# Shaping a nanobody against a bacterial nuclease-like domain

## The starting design and how it sat

Our starting design was a nanobody of 116 residues, set against a bacterial Phage-Barnase-EndoU-ColicinE5/D-RelE like nuclease 2 domain-containing protein, possibly just one domain of it.

The nanobody: EVQLVESGGGLVQPGRSLTLSCAASGFDINFKVFGWYRQAPGKQRELVAAISKRRTTLADSVKGRFTISRDNAKNSIYLQMNSLRPEDTALYYCAARERGSLRVYWGQGTQVTVSS

The target: MNDEPLIFIDHNGRKIRLTSERQNHILEHPEMLEQLNKIRETISSPEIVIATDADKTVHVYHRYYNTTPVTSKFLLVVVKMLDDDAFILTAFFSNRSKKGSILWQA

Structure prediction before any mutation:
């Protein structure tokens, strides 16, 4: 069970994987300990999705939360997009949205 | 069976200090991150402090007063609570997340009451 990725469905119906290795990386931000529901919500109902300038295959899903473990902040979920795969690289809270090209805006 | 056991709660006067302990036990569990949460009656559970291998996070309401630390040899974490205030009154829970797992383990809680 612990090697099976979680599957999230984004706002366009695309499957996005979260592996246990990537979960461990997210937990280097220890306030992310029980934030899986926000990650799921941000993927399924983002407010802005941005392709980064440095790598256009990296898309950052954003959703603002009035209450988080670290005050009011955006949750950023960073996704790698490949032709036949998509997976979460990391997730964290930030005061700022990512700079880049807007792919989607609610 | 994995267990998290909190201790160190009690009744104290405002301005005093307490140290909470959380000991993790069970078969070969290697927790990636620990956290202290609290819940006052009628309120949602909130994060107080969390610690990973290298990093700590404190809720804004306790910064400067509380410190979290980890003893890997004892598989335990501690919450040092200084300058306690009545609004710190709550049931304090230890939580831990296992490496590579979605599972969050919770303790039963230890009560902290700050009152004159």
């Amino acid at each position: 069970m612990n090697d099976e990725p979680l599957i999230f469905i984004d706002h366009n119906g695309r499957k996005i994987r979260l592996t246990s290795e990537r979960q461990n990386h997210i937990l280097e931000h220890p306030e992310m300990l029980e934030q899986l529901n926000k990650i799921r919500e941000t993927i399924s109902s983002p407010e802005i999705v941005i392709a980064t300038d440095a790598d256009k295959t990296v898309h950052v899903y954003h959703r603002y939360y009035n209450t988080t473990p670290v005050t009011s902040k955006f949750l950023l979920v960073v996704v790698k997009m490949l032709d036949d795969d998509a997976f979460i690289l990391t997730a964290f809270f930030s005061n700022r949205s990512k700079k880049g090209s807007i792919l989607w805006q609610a | 069976e994995v267990q998290l056991v909190e201790s160190g709660g009690g009744l104290v006067q405002p301005g005093r200090s307490l140290t909470l302990s959380c000991a993790a036990s069970g078969f070969d569990i290697n927790f990636k991150v620990f956290g202290w949460y609290r819940q006052a009656p009628g309120k949602q559970r909130e994060l107080v402090a969390a610690i990973s291998k290298r990093r700590t996070t404190l809720a804004d309401s306790v910064k400067g007063r509380f410190t979290i630390s980890r003893d890997n040899a004892k598989n335990s974490i501690y919450l040092q609570m200084n300058s306690l205030r009545p609004e710190d009154t709550a049931l304090y829970y230890c939580a831990a997340r296992e490496r590579g797992s979605l599972r969050v383990y919770w303790g039963q809680g230890t009560q902290v009451t700050v009152s004159s």

Numbering runs sequentially along each chain, with no antibody scheme. Every structure and binding outcome here was predicted by computation, and none was measured in an experiment.

The nanobody sat across a largely helical stretch of the target. Binder residues V33, A50, S52 and R55 gathered around target P30, and binder T57 hydrogen-bonded to target E31. The framework joined in: Y37 and W106 lay against target E34, and R45 formed a salt bridge with it. From CDR3, R97, G100, L102 and V104 reached target L6, Q23, N24, L27 and L33.

In each round, a script made a replacement in the best design so far, which I'll call the template.

## CDR3 along the target's helix

We began with G100→N in CDR3, and predicted binding stayed about the same. Glycine had hydrogen-bonded through its backbone to target N24, whereas asparagine rested against target S20. One modest contact seems to have been traded for another, and the starting design remained the template.

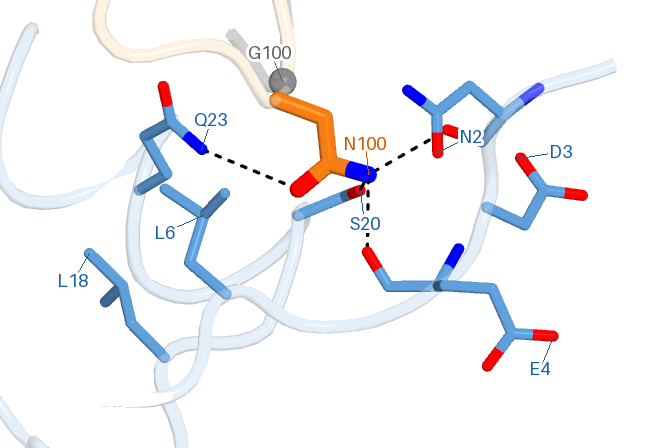
G100→N with the old binder laid onto the new pose, the old side chain in gray, the new in orange, and target residues including D3, S20 and Q23 in blue. Throughout, dashed lines are the polar contacts of just the one model drawn; the text goes by what most predictions agree on, which may be fewer bonds.

Next came L102→F, also in CDR3, and predicted affinity increased. Leucine had touched target L6 and Q23. Phenylalanine kept those, reached target D3, L18, T19, S20 and L36, and made a backbone hydrogen bond to D3. Binder G100 and S101 also gained hydrogen bonds to D3, although binder R97 lost its bonds to target Q23 and L33. The larger ring probably filled a leucine-lined patch and settled the loop beside it. F102 was carried forward.

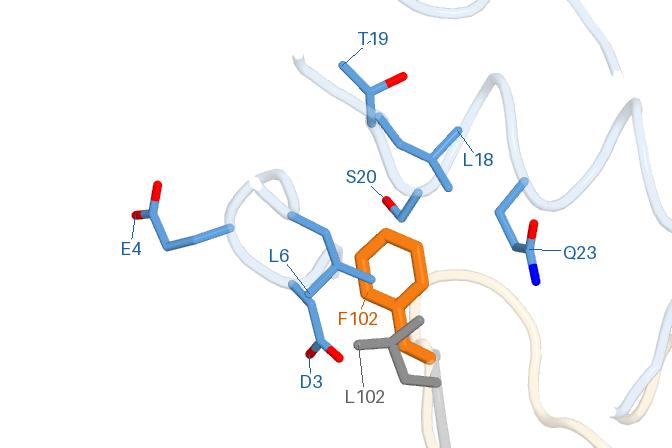
L102→F among target D3, L6, L18, T19, S20 and Q23.

With R97→Q, near the start of CDR3, the modelled interaction got stronger. In the template, arginine had lain against target Q23 and L27 and hydrogen-bonded to N24. Glutamine nestled against target L27 and L33, and binder K32 also came into contact with L27. A shorter, uncharged side chain may suit those leucines well enough to outweigh a lost hydrogen bond. Q97 joined F102 in the template.

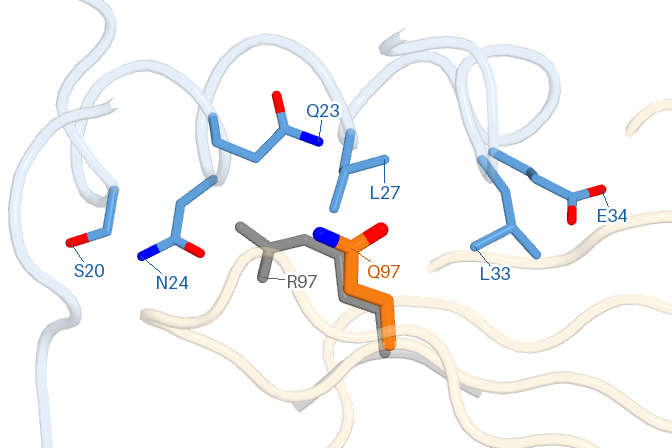
R97→Q with target Q23, N24, L27 and L33.

F102→N brought a large predicted loss. Of the ring's broad set of contacts, asparagine retained only target L36, and the backbone bonds from binder positions 100 and 102 to target D3 disappeared. So compare the three residues tried here: small and polar fared poorly, and aromatic beat leucine. That suggests a need for broad hydrophobic surface. The template kept F102.

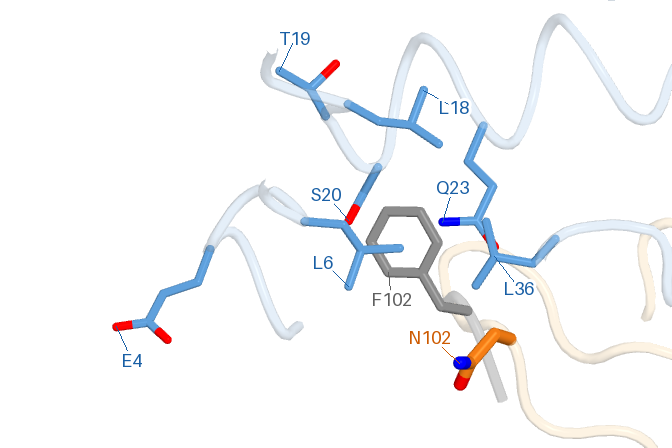
F102→N with target L6, L18, Q23 and L36.

## CDR1 and the length of CDR3

The next round made G35→E at the end of CDR1, and predicted binding was far weaker. Glycine had only grazed target L33, and with glutamate the nanobody could not be placed reliably, so we have no new contacts to read. Plausibly, there was no room for a charged side chain so near that leucine. Glycine stayed.

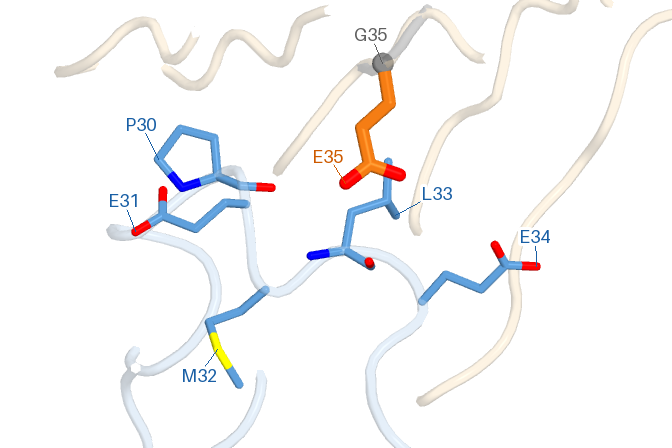
G35→E, with the variant laid onto the earlier design's pose, near target P30, E31, L33 and E34.

After R99→F in CDR3, predicted affinity decreased sharply. Arginine had made only glancing contact with target M1 and N24. Phenylalanine settled against N24, and binder Q97 and V104 picked up contacts with target E34. But look at the rest of the loop: binder G100 and F102 both lost their hold on target D3. The local gain apparently came at the cost of the loop's fit, and R99 was retained.

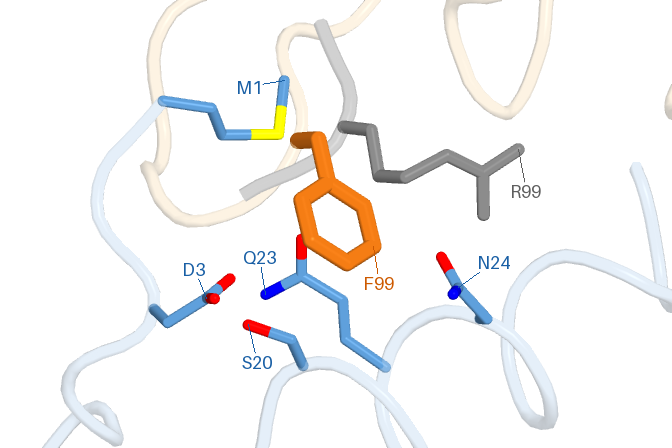
R99→F, with the old binder laid onto the new pose, near target M1, D3 and N24.

S101→D, in the same loop, weakened the modelled interaction. Serine had hydrogen-bonded to target D3, while aspartate made a backbone bond to target Q23 instead. Binder G100 and F102 lost their backbone bonds to D3, and new bonds from binder Y37 and Q97 to target E34 did not compensate. Aspartate normally cannot donate a side-chain hydrogen bond as serine does, and its charge may also have repelled D3. Serine stayed.

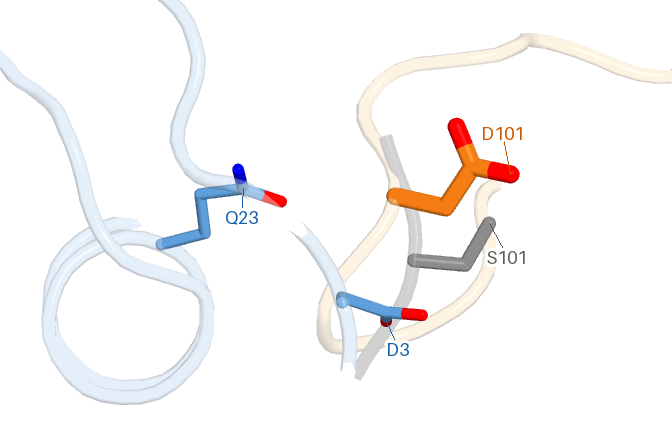
S101→D with target D3 and Q23.

Then came V104→P, toward the end of CDR3, with a large predicted loss. Valine had leaned on target L33, but proline found no consistent partner. Farther along the loop, binder G100 and F102 lost their contacts with target D3. Proline restricts the backbone and lacks an amide hydrogen, so it may have distorted the whole loop. The template was unchanged.

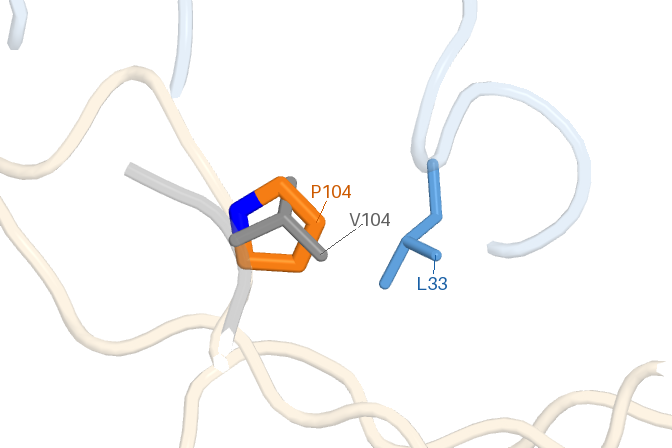
V104→P beside target L33.

For R99→L, predicted binding was weaker. Like phenylalanine, leucine lay against target N24, which arginine had only brushed, and again binder G100 and F102 let go of target D3. The penalty was smaller than with the ring, but the pattern matched. Arginine may support the loop's shape, or simply suit an exposed position better than either hydrophobic residue. It remained in place.

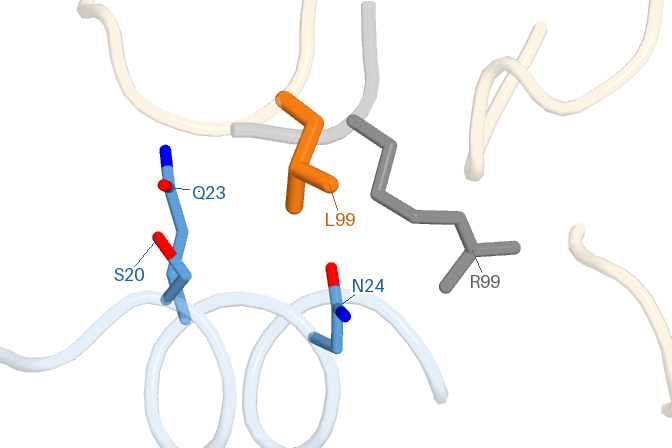
R99→L, with the old binder laid onto the new pose, near target S20, Q23 and N24.

In CDR1, F34→Y made the modelled interaction much weaker. Either ring only skimmed target L33, so direct contacts don't explain this. Elsewhere, binder L47 left target E31, and the CDR3 backbone bonds to target D3 were lost. Perhaps the added hydroxyl disturbed the nanobody's own packing. The replacement was dropped.

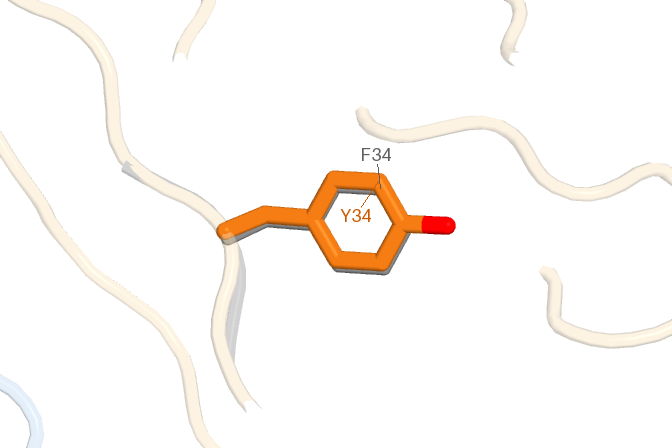
F34→Y, with no target residue close enough to be drawn.

With S101→N, predicted affinity decreased greatly. The serine's hydrogen bond to target D3 gave way to a faint contact with target Q23. Binder G100 lost its bond to D3 too, and binder K32 and L47 came away from target L27 and E31. Notice that asparagine is neutral, yet fared worse than aspartate. Charge alone therefore cannot explain this position, and serine's small size and hydroxyl are the likelier requirements. S101 was kept.

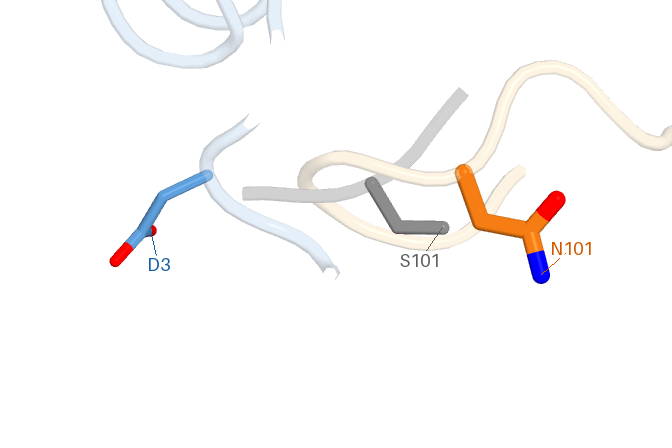
S101→N beside target D3.

## CDR2 and the tip of CDR3

R55→M, in CDR2, gave a predicted loss. Methionine preserved the contact with target P30 but could not reproduce arginine's hydrogen bond to target H29, and the bond from binder G100 to target D3 also went. A long side chain was apparently not enough without its polar end. The template kept arginine.

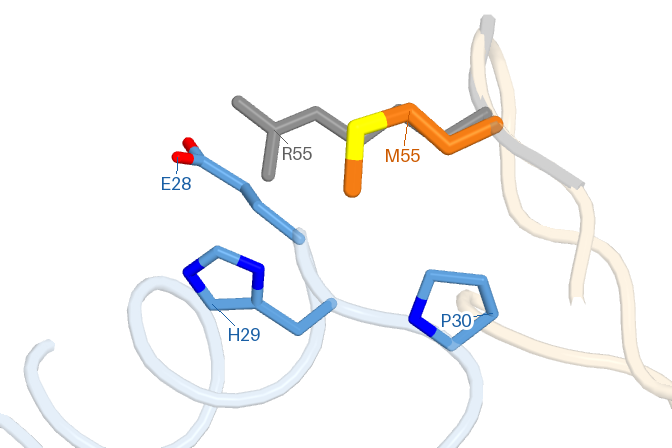
R55→M with target E28, H29 and P30.

The following round made G100→N in the template carrying Q97 and F102, and predicted binding was stronger. Glycine had made backbone hydrogen bonds to target D3 and N24, whereas asparagine made them to target S20 and N24. Binder L47, F102 and V104 gave up contacts with target E31, L36 and L33, respectively. Remember that this replacement made no real difference in the starting design. The intervening changes had probably positioned the loop so that it could now engage the start of the helix. N100 entered the template.

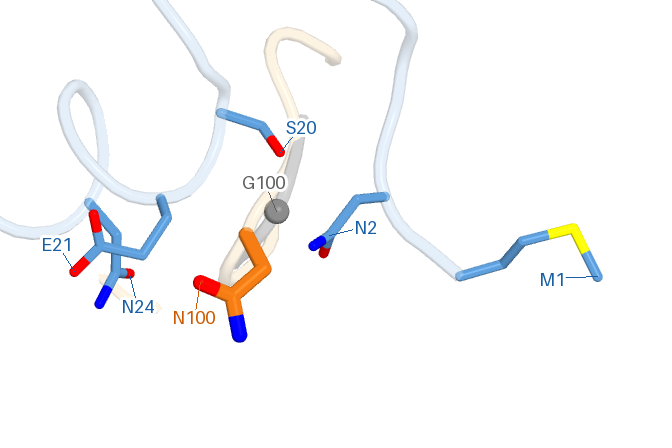
G100→N with target M1, N2, S20, E21 and N24.

N100→Q produced a large predicted loss. The backbone bonds to target S20 and N24 vanished, leaving glutamine only loosely near those residues and D3. Binder S101 lost its bond to target D3, binder S52 its bond to target L27, and binder K32 its contact with target E28. Both side chains end in an amide, so the extra methylene seems to have spoiled the fit. Asparagine stayed.

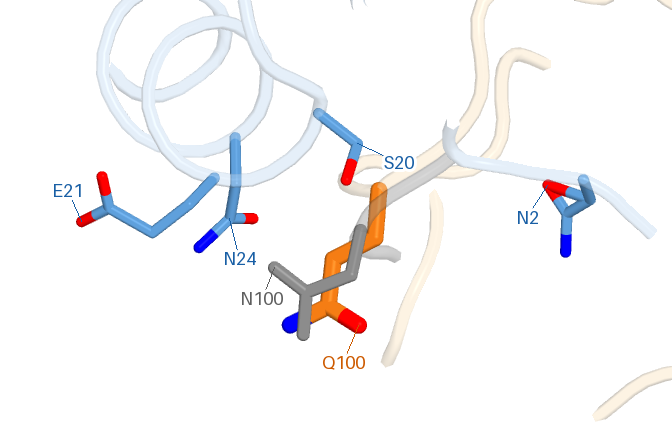
N100→Q with target N2, S20, E21 and N24.

L58→Y, in CDR2, left predicted affinity essentially unchanged. Neither residue did more than brush target P69, and the only addition was a contact between binder N100 and target N24. This position seems peripheral enough to accept a ring without benefiting from it. The template kept leucine.

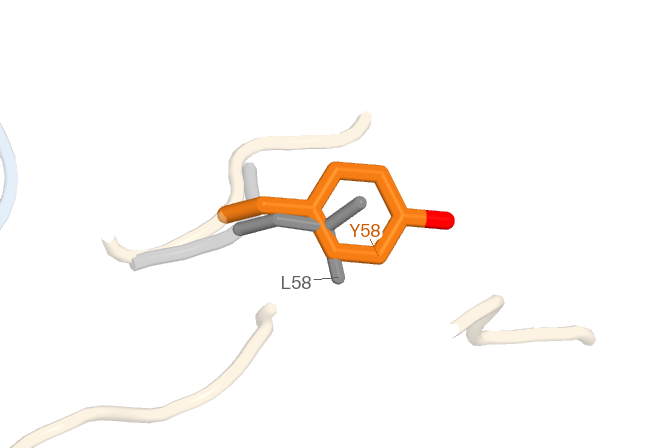
L58→Y, with no target residue near enough to be shown.

With S52→K, also in CDR2, the modelled interaction got far weaker. Serine had sat against target P30 and hydrogen-bonded to the backbone of target L27. The lysine variant yielded no trustworthy arrangement of the complex. Since serine reached the target's backbone with such a short side chain, lysine was probably too long for the space. It was not adopted.

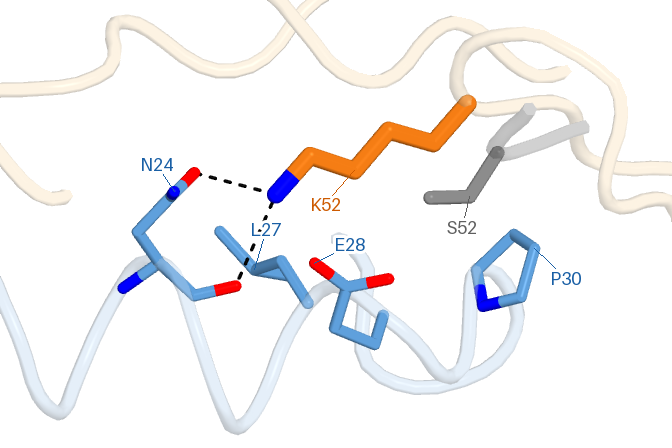
S52→K with target N24, L27, E28 and P30.

S52→R decreased predicted affinity steeply. Where serine had fitted against target L27 and P30, arginine left the nanobody's placement uncertain. Arginine is a good hydrogen-bond donor, so that ability alone was evidently insufficient. Crowding would explain both replacements, although both also added positive charge, and we cannot separate the two effects. S52 remained.

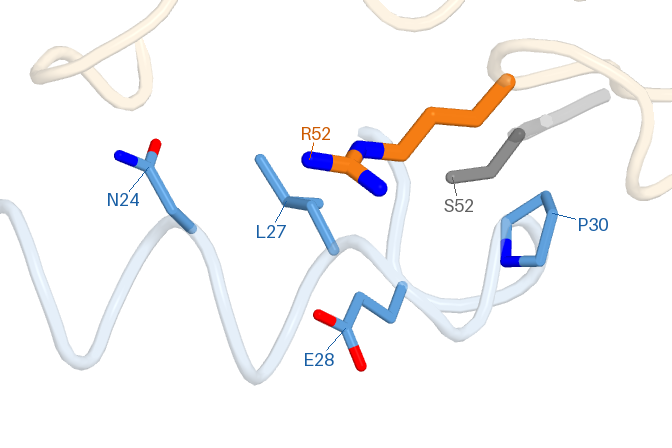
S52→R with target N24, L27, E28 and P30.

## The whole interface

The best design overall carried R97→Q/G100→N/L102→F. Its predicted binding was far stronger than that of the start, with moderate confidence in the modelled interface.

Its sequence: EVQLVESGGGLVQPGRSLTLSCAASGFDINFKVFGWYRQAPGKQRELVAAISKRRTTLADSVKGRFTISRDNAKNSIYLQMNSLRPEDTALYYCAAQERNSFRVYWGQGTQVTVSS

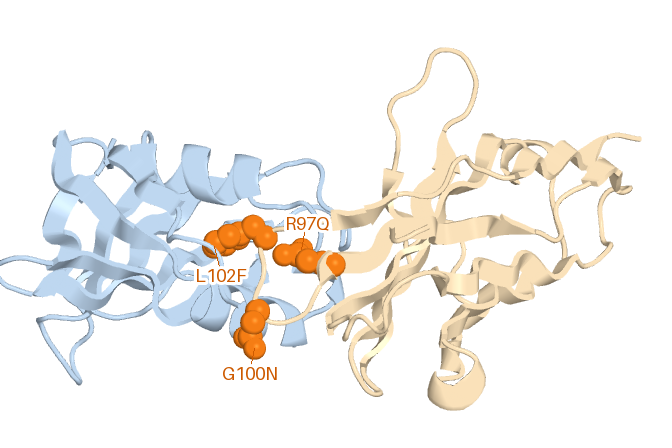
The whole final complex, with the target in pale blue, the binder in pale orange, and the side chains that differ from the start as orange spheres.

So what does this target want from a binder? In CDR3, the predictions favored an aromatic ring at 102, spread across target L6, L18 and their neighbors. Beside it they favored serine at 101, bonding to target D3, and asparagine at 100, whose backbone met target S20 and N24 once Q97 and F102 were present. At 97, they preferred neutral glutamine to arginine against target L27.

In CDR2, they favored a small serine at 52, close to target L27 and P30, and arginine at 55 for its bond to target H29. Binder V33 and A50 against target P30, binder T57 at target E31, and framework Y37, R45 and W106 around target E34 were present in both the starting and final interfaces, though no round tested them.

The predictions argued against long, charged side chains at binder positions 35 and 52, tyrosine at 34, hydrophobic replacements at 99, glutamine at 100, aspartate or asparagine at 101, a small polar residue at 102, and proline at 104. Several of those positions scarcely met the target, so the favored design combined well-fitted contact residues with the residues that appeared to hold them in place.